# A nanobody against the acidic helical face of adrenal ferredoxin

The starting design was a 112-residue nanobody set against adrenal ferredoxin, a small iron–sulfur electron carrier. All structures and outcomes described here are computed predictions, not laboratory measurements.

Target sequence: MDCSEDKVTVHFINRDGDKLTAEGKIGDSLLDVVVDSNLDIDGFGACEGTLACSTCHLIFEDQIFKKLDAITDEEMDMLDLAYGLTETSRLGCQICLKKFMNNMTVRVPEAVADVRQSIDMSKNS

Starting nanobody: EVQLVESGGGLVQAGGSLRLSCVASGIESRPPFTAWYRQPPGNERDWVATILRRRTLYADSVKGRFTVSRDNAKNTLYLQMNSLEPEDTATYYCWDMKNRIWGQGTLVTVSS

A model of the two together, with the target as the first chain:
């Protein structure tokens, strides 16, 4: 008997490729999950879910994305400004856990790379 | 009732062009956040392009060949397809992200 039916496990693929696994309960936002589990995702959720930033931007699996609640105009405006935007992008602070999301994988979008830093570090042949 | 109707599909030779239309009805005034998907014969629907308020996103396989545009006065989204290849053969659908509805599709066949 599974006594954790109201719990949802989420796998976050961080920018460096690391898989961060956390558990939340139905109704928690993905921002809540990151904060409550103290996941090491740099800069995530800077505006604390107020739709004043896009730092809770997450990339979803296609079949999950299609089942997410309808996007609001306010979220859409903020997403339109997001770096690394994809066809399955949403703001995690606006996505609340539901049972079908159990064991889903979400990806943290790539930040603006420091082109100078990448070139300097790659000068080895 | 909110409806999306695609049109403009047909048979075209490789290297040719087609322009698809997606007309929205039953929506007061705003068909933003519409995507084009395509379903090749015997396969699942694949994402093609998404139009947002200020940005347009394209699948890598169509970048540089396909262009999305919008006519707000007609509640119509266009997909201009250039340099068509046989791999582009599919039924093309538009999808409204805000109302979460699909059109009925328009068939595009690209012959070699």
């Amino acid at each position: 008997m599974d006594c954790s039916e109201d719990k949802v496990t989420v796998h976050f693929i961080n920018r460096d490729g690391d898989k961060l696994t956390a558990e939340g309960k139905i109704g928690d936002s993905l921002l809540d999950v990151v904060v409550d589990s103290n996941l090491d995702i740099d800069g995530f959720g800077a505006c604390e879910g107020t739709l004043a930033c896009s730092t809770c931007h997450l990339i979803f699996e296609d079949q999950i994305f299609k089942k997410l609640d309808a996007i609001t105009d306010e979220e859409m405006d903020m997403l339109d400004l997001a770096y690394g935007l994809t066809e399955t992008s949403r703001l995690g602070c606006q996505i609340c856990l539901k049972k079908f999301m159990n064991n889903m994988t979400v990806r943290v979008p790539e930040a603006v790379a420091d082109v100078r830093q990448s070139i300097d570090m790659s000068k080895n042949s | 009732e909110v409806q999306l109707v695609e049109s403009g599909g047909g048979l075209v030779q490789a290297g040719g062009s087609l322009r698809l239309s997606c007309v929205a009805s039953g929506i007061e005034s705003r068909p933003p956040f519409t995507a084009w998907y395509r379903q090749p014969p015997g396969n699942e629907r694949d994402w093609v392009a998404t139009i947002l308020r200020r940005r347009t996103l394209y699948a890598d396989s169509v970048k540089g060949r396909f262009t999305v545009s919008r006519d707000n006065a007609k509640n119509t989204l266009y997909l201009q397809m250039n340099s068509l290849e046989p791999e582009d053969t599919a039924t093309y659908y538009c999808w409204d992200m805000k109302n979460r509805i699909w059109g009925q599709g328009t068939l595009v066949t690209v012959s070699s």

Residues are numbered sequentially along each chain, not by an antibody scheme.

The nanobody's CDR2 loop lay along the target from Asp73 to Thr86, with arginines facing aspartates and backbone groups, and leucines against target Leu85. CDR3 covered the stretch from target Phe65 to Asp73, and Phe33 of CDR1 touched target Met76. Framework residues Tyr37 and Trp47 rested on target Lys66 and Glu87, respectively.

## CDR2 and its flanking loops

The first design changed binder Arg53 to Val and Leu57 to Ile. The arginine had formed salt bridges with target Asp73 and Asp77, and the leucine had lain against target Leu85 and Thr86. The predicted effect was negative. No reliable binding pose emerged, and the loss could not be assigned to either substitution. The starting design remained the baseline, the best design so far and the parent of the next.

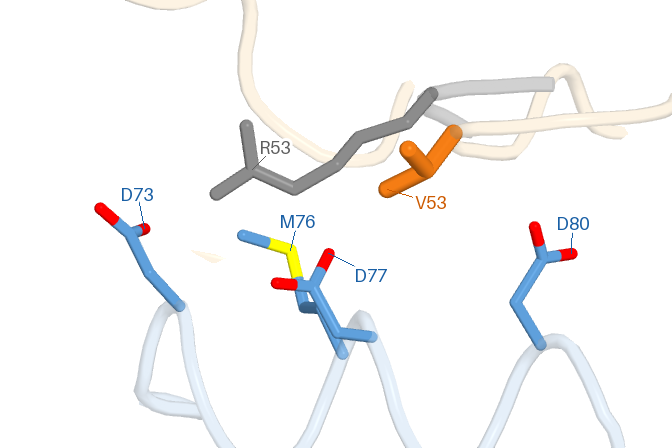
Binder Arg53 to Val, with the old side chain in gray, the new one in orange, and target Asp73, Met76, Asp77 and Asp80 in blue. Throughout, dashed lines are the polar contacts of just the one model drawn; the description keeps to bonds found in a majority of the models.

Next, binder Thr50 to Asn was paired with Arg55 to Tyr. Thr50 had only grazed target Glu87, whereas Arg55 had hydrogen-bonded to the backbone of target Asp80 and Ala82 and touched Leu85. Computed binding went down, leaving the pose uncertain. Tyrosine lacks arginine's multiple hydrogen-bond donors, which may have contributed.

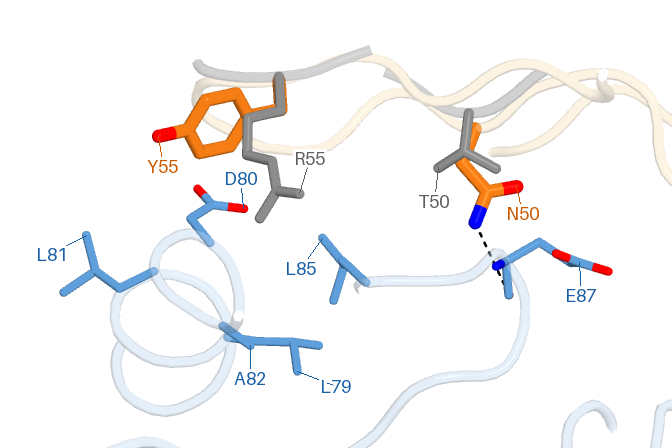
Binder Arg55 to Tyr and Thr50 to Asn, with target Asp80, Ala82, Leu85 and Glu87.

A broader CDR2 design combined Thr50 to Lys, Arg53 to His, Arg54 to Asn and Leu57 to Val. The original residues had met target Glu87 (faintly), Asp73 and Asp77, Asp80, and Leu85 and Thr86, respectively. The result was a predicted loss, with no dependable structure to explain it.

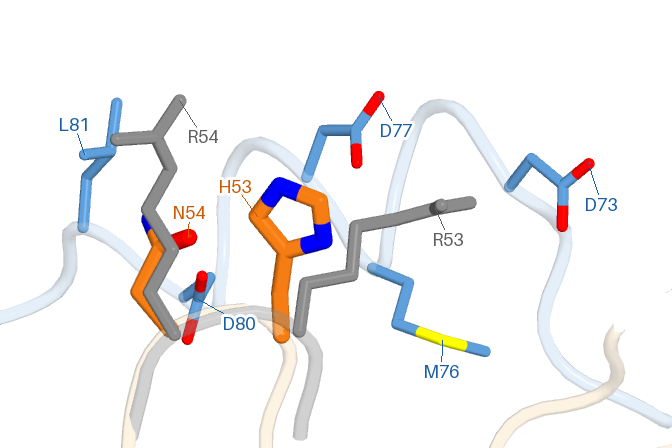
Binder Arg53 to His and Arg54 to Asn, overlaid on the baseline pose near target Asp73, Asp77 and Asp80.

In the flanking loops, binder Phe33 to Tyr accompanied Arg100 to Trp. Phe33 had touched target Met76, and Arg100 had contacted target Ala70 and hydrogen-bonded to the Leu68 backbone. The pair was predicted to be deleterious. The nanobody could not be placed with confidence, so the cause stayed open.

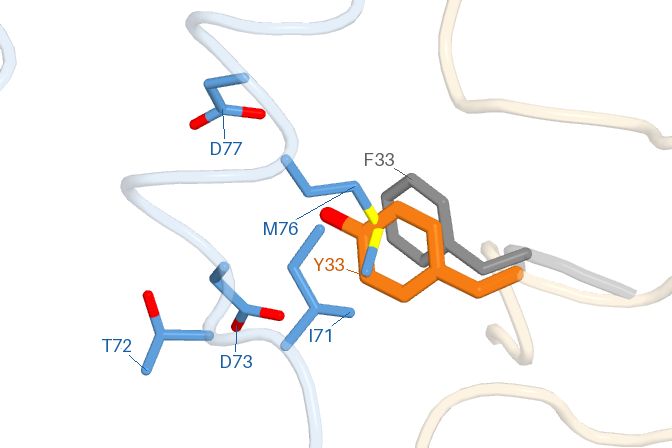
Binder Phe33 to Tyr, overlaid on the baseline pose near target Ile71, Asp73 and Met76.

Another design changed binder Arg30 to Asp, Leu52 to Pro, Arg53 to Gly and Arg55 to Tyr. Arg30 had lacked a steady partner and Leu52 had touched target Leu85, while Arg53 and Arg55 had held their aspartate and backbone contacts. This combination was expected to reduce affinity. No clear pose formed, plausibly because exchanging three positive charges for one negative charge suited the acidic surface poorly.

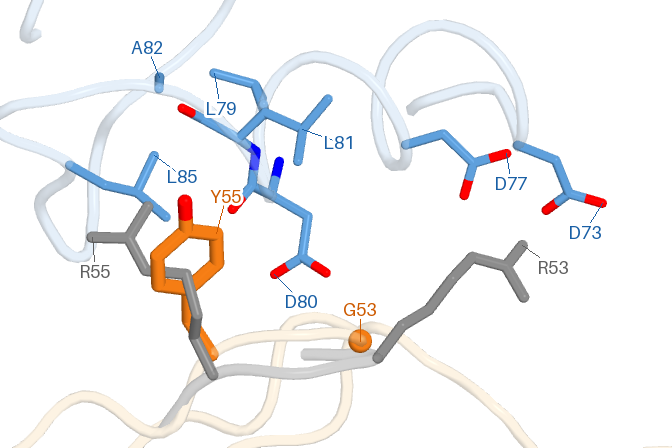
Binder Arg55 to Tyr and Arg53 to Gly, overlaid on the baseline pose near target Asp73, Asp77, Asp80 and Leu85.

Binder Arg54 to Thr was then made alone. The arginine had leaned on target Asp80 and hydrogen-bonded to it through its own backbone. Computed binding went down. Threonine can offer the same backbone bond, and without a trustworthy pose the decline went unexplained.

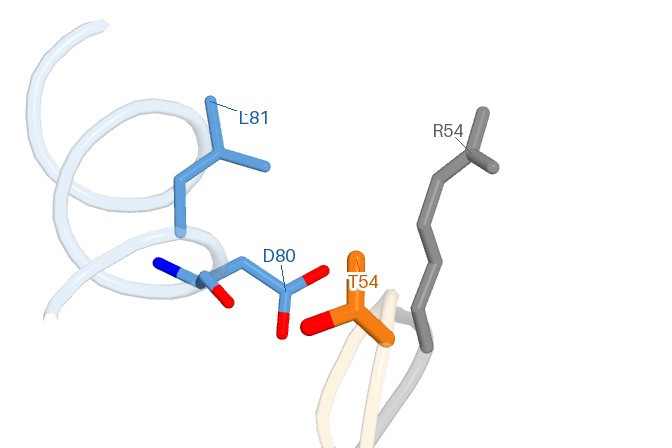
Binder Arg54 to Thr, overlaid on the baseline pose beside target Asp80 and Leu81.

Binder Leu57 to Ile, beside target Leu85 and Thr86, was also made alone. Its predicted effect was negative, and the pose was again unresolved. Branching nearer the backbone may have fitted poorly in this version of the loop.

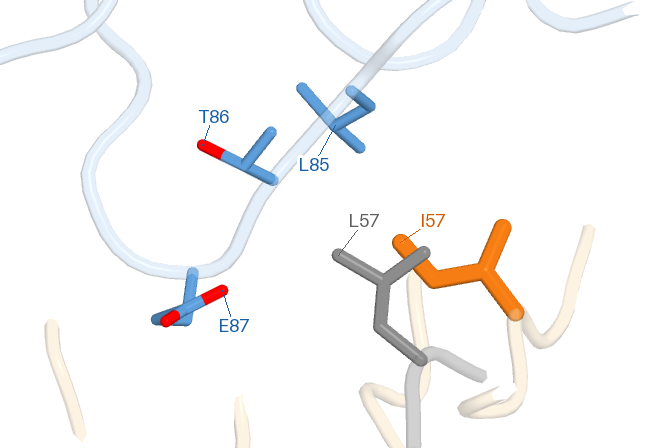
Binder Leu57 to Ile, with target Leu85, Thr86 and Glu87.

The following design joined binder Leu52 to Ile with Arg53 to Val, replacing a contact with target Leu85 and the salt bridges to Asp73 and Asp77. It brought a predicted gain and became the baseline. Ile52 touched target Asp80 as well as Leu85. Val53 packed against target Met76 and Asp80, and the backbones of binder Val53 and Arg55 both hydrogen-bonded to that aspartate. Binder Arg30 now reached target Asp73 and formed a salt bridge with Asp77. It apparently took over the charge pairing while CDR2 settled around Asp80, although neither substitution could be credited alone.

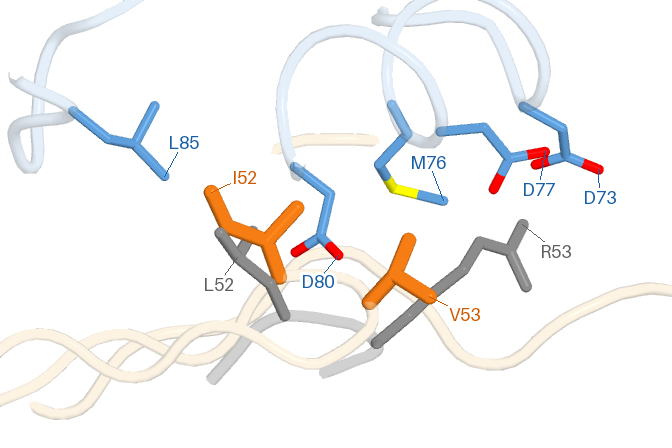
Binder Arg53 to Val and Leu52 to Ile, with target Asp73, Met76, Asp77, Asp80 and Leu85.

## The target surface from Phe65 to Leu85

On this baseline, binder Thr34 to Gln and Met97 to Gln were combined with Arg54 to Thr and Leu57 to Ile. Thr34 had made no steady contact, and Met97 had touched target Phe65, Ile71 and Arg90. Arg54 had bonded to target Asp80, and Leu57 had rested on Leu85 and Thr86. Computed binding went up, and all four were carried forward.

Gln34 remained without a steady partner, Thr54 added a side-chain hydrogen bond to target Asp80, and Ile57 lay against target Thr86 and Glu87. Gln97 bonded to the target Phe65 backbone, and binder Tyr37 to target Lys66. Two substitutions that had each been unfavorable alone were thus accommodated, perhaps because CDR2 now sat differently or because their companions outweighed them.

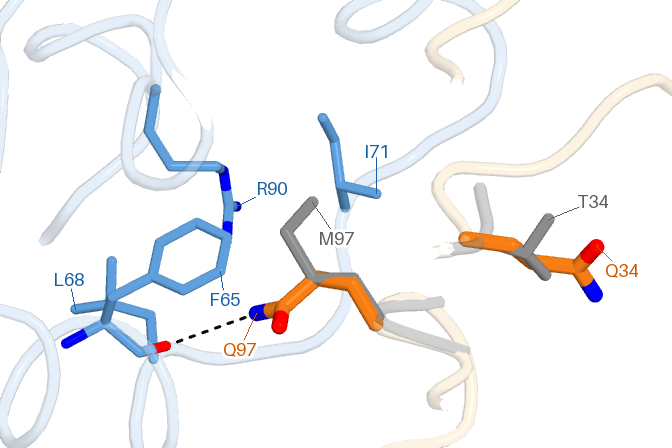
Binder Met97 to Gln and Thr34 to Gln, with target Phe65, Leu68, Ile71 and Arg90.

Binder Arg30 to Asn replaced a residue that by now formed salt bridges with both target Asp73 and Asp77. The predicted loss was large, and no reliable pose remained. A short, neutral amide probably could neither span the two carboxylates nor offset their charge.

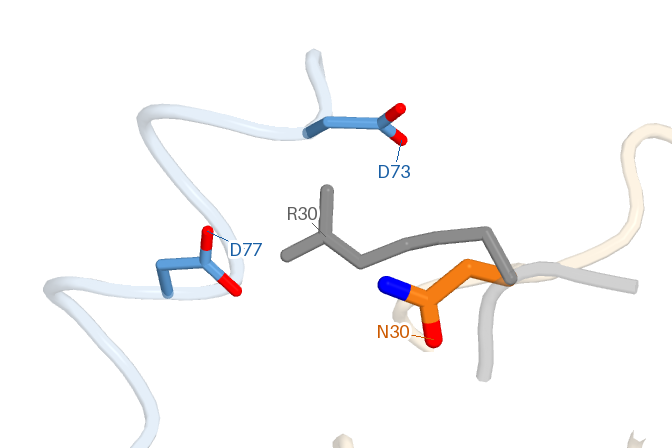
Binder Arg30 to Asn, overlaid on the baseline pose beside target Asp73 and Asp77.

Binder Gln97 to Tyr altered a residue that had touched target Phe65 and hydrogen-bonded to its backbone. It was predicted to be deleterious. Tyrosine kept the packing but not the bond, and binder Trp95 lost contact with target Lys66. Aromatic bulk seemed a poor exchange for an amide that could engage the backbone.

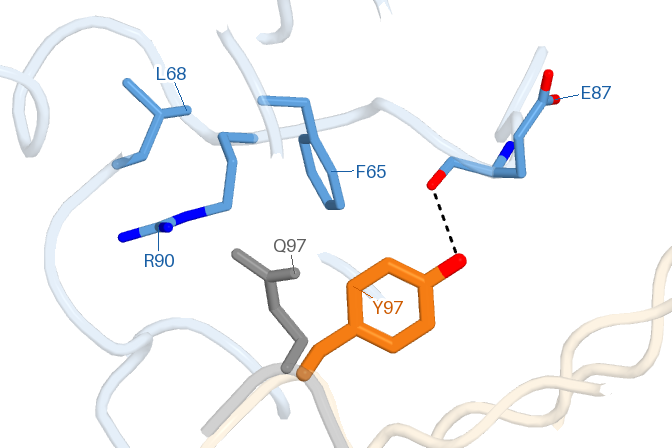
Binder Gln97 to Tyr, with target Phe65, Leu68, Glu87 and Arg90.

Binder Arg55 to Phe came next. The arginine had bonded to the backbone of target Asp80 and Ala82 while lying against Asp80 and Leu85. The substitution was expected to reduce affinity. Phenylalanine retained the Leu85 contact and the bond from its own backbone to Asp80, but its ring could not replace the side-chain hydrogen bonds, the likely source of the loss.

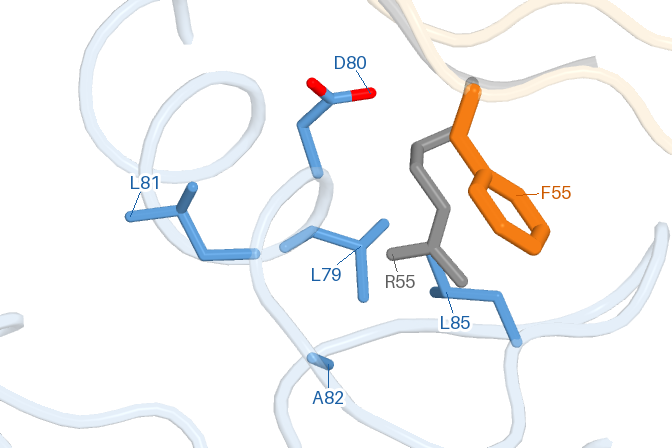
Binder Arg55 to Phe, with target Asp80, Ala82 and Leu85.

## The loops around target Met76

Binder Pro32 to Gly changed a CDR1 residue that had only brushed target Met76. The predicted effect was positive, and glycine entered the baseline. Its own contact was equally faint, but binder Trp95 gained packing against target Phe65, while Gln97 left Phe65 to bond with the backbone of target Leu68 and Asp69. Binder Tyr37 lost its bond to Lys66. A more flexible CDR1 may have allowed CDR3 to settle differently.

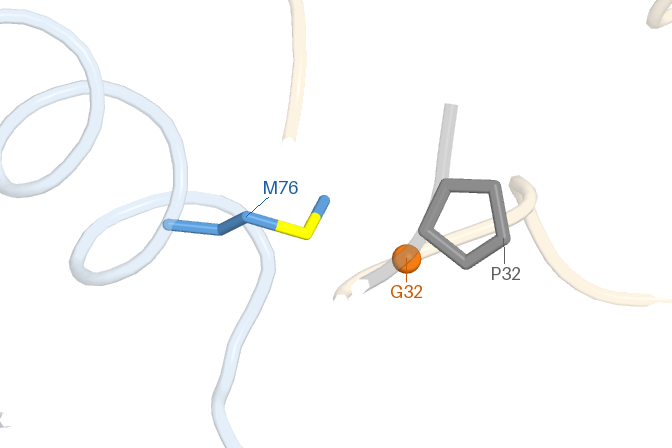
Binder Pro32 to Gly, beside target Met76.

Binder Lys98 to Arg exchanged a residue that had paired with target Asp73 and touched Met76. It was expected to enhance affinity and was retained. Arginine preserved both contacts, packed against target Ile71 and hydrogen-bonded to its backbone; the bond from binder Tyr37 to Lys66 also returned. The broad guanidinium group probably served the carboxylate and the backbone at once.

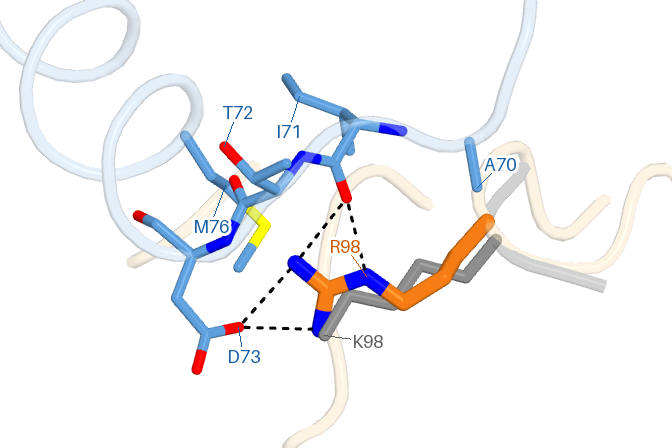
Binder Lys98 to Arg, with target Ile71, Asp73 and Met76.

A further design combined binder Arg30 to Lys, Gly32 to Ile, Val53 to Thr and Thr56 to Ala. Arg30 had engaged target Asp73 and Asp77, Gly32 had skimmed Met76, Val53 had rested on Met76 and Asp80, and Thr56 had lacked a steady partner. Computed binding went down sharply. With no credible pose, loss of the guanidinium group, added bulk at 32 and polarity at 53 all remained possible causes.

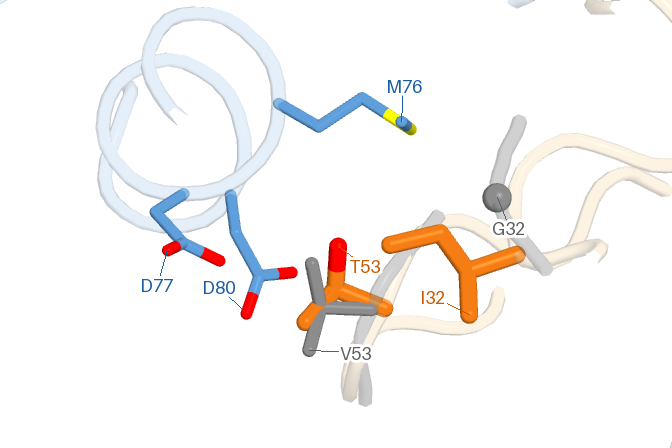
Binder Val53 to Thr and Gly32 to Ile, with target Met76, Asp77 and Asp80.

Binder Arg55 to Gln, Ile57 to Tyr, Arg98 to Leu and Arg100 to Lys were also made together. Arg55 had bonded to target Asp80 and Ala82, and Ile57 had touched Leu85 and Thr86. Arg98 had engaged target Ile71, Asp73 and Met76, and Arg100 had paired with Asp69. The predicted effect was strongly negative, and the pose was undefined. Removing several polar anchors probably contributed, but their shares could not be separated.

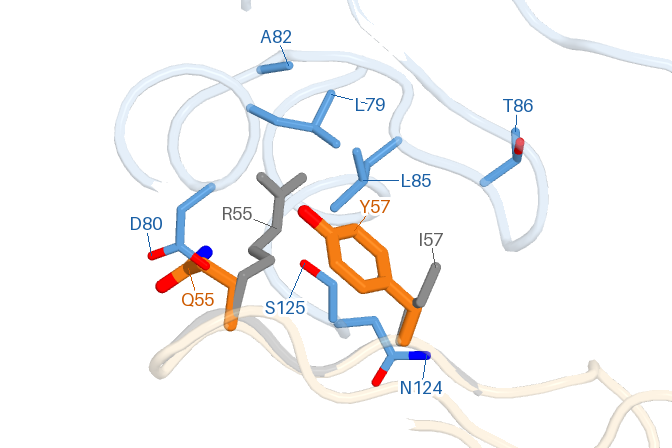
Binder Arg55 to Gln and Ile57 to Tyr, overlaid on the baseline pose near target Asp80, Ala82, Leu85 and Thr86.

## The interface as a whole

The best design was the baseline established by Lys98 to Arg. It also carried Pro32 to Gly, Thr34 to Gln, Leu52 to Ile, Arg53 to Val, Arg54 to Thr, Leu57 to Ile and Met97 to Gln. Its interface was confidently modelled, with a large predicted gain over the start.

Final nanobody: EVQLVESGGGLVQAGGSLRLSCVASGIESRPGFQAWYRQPPGNERDWVATIIVTRTIYADSVKGRFTVSRDNAKNTLYLQMNSLEPEDTATYYCWDQRNRIWGQGTLVTVSS

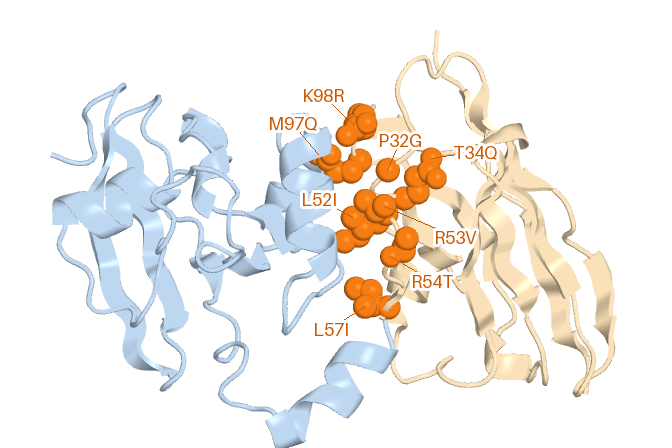
The final complex, with the target in pale blue, the binder in pale orange and the substituted side chains as orange spheres.

The predictions favored precisely placed arginines: at binder position 30 for target Asp73 and Asp77, at 55 for the Asp80 and Ala82 backbone, and at 98 for Asp73 and the Ile71 backbone. They favored branched aliphatic residues at 52 and 53, against target Met76, Leu79 and Leu85, with the backbone of binder residues 53 to 55 and the Thr54 hydroxyl gathered around target Asp80. Glycine was preferred to proline at 32, and a backbone-bonding glutamine to tyrosine at 97. Binder Phe33, Tyr37, Trp95 and Trp102 supplied aromatic packing around target Phe65 and Lys66.

The predictions disfavored aromatic residues at 55, a short neutral residue at 30 once that position held the aspartates, and removal of several arginines together. Thr54 and Ile57 depended on context: each gave a predicted loss in the starting nanobody, yet both belonged to the best design.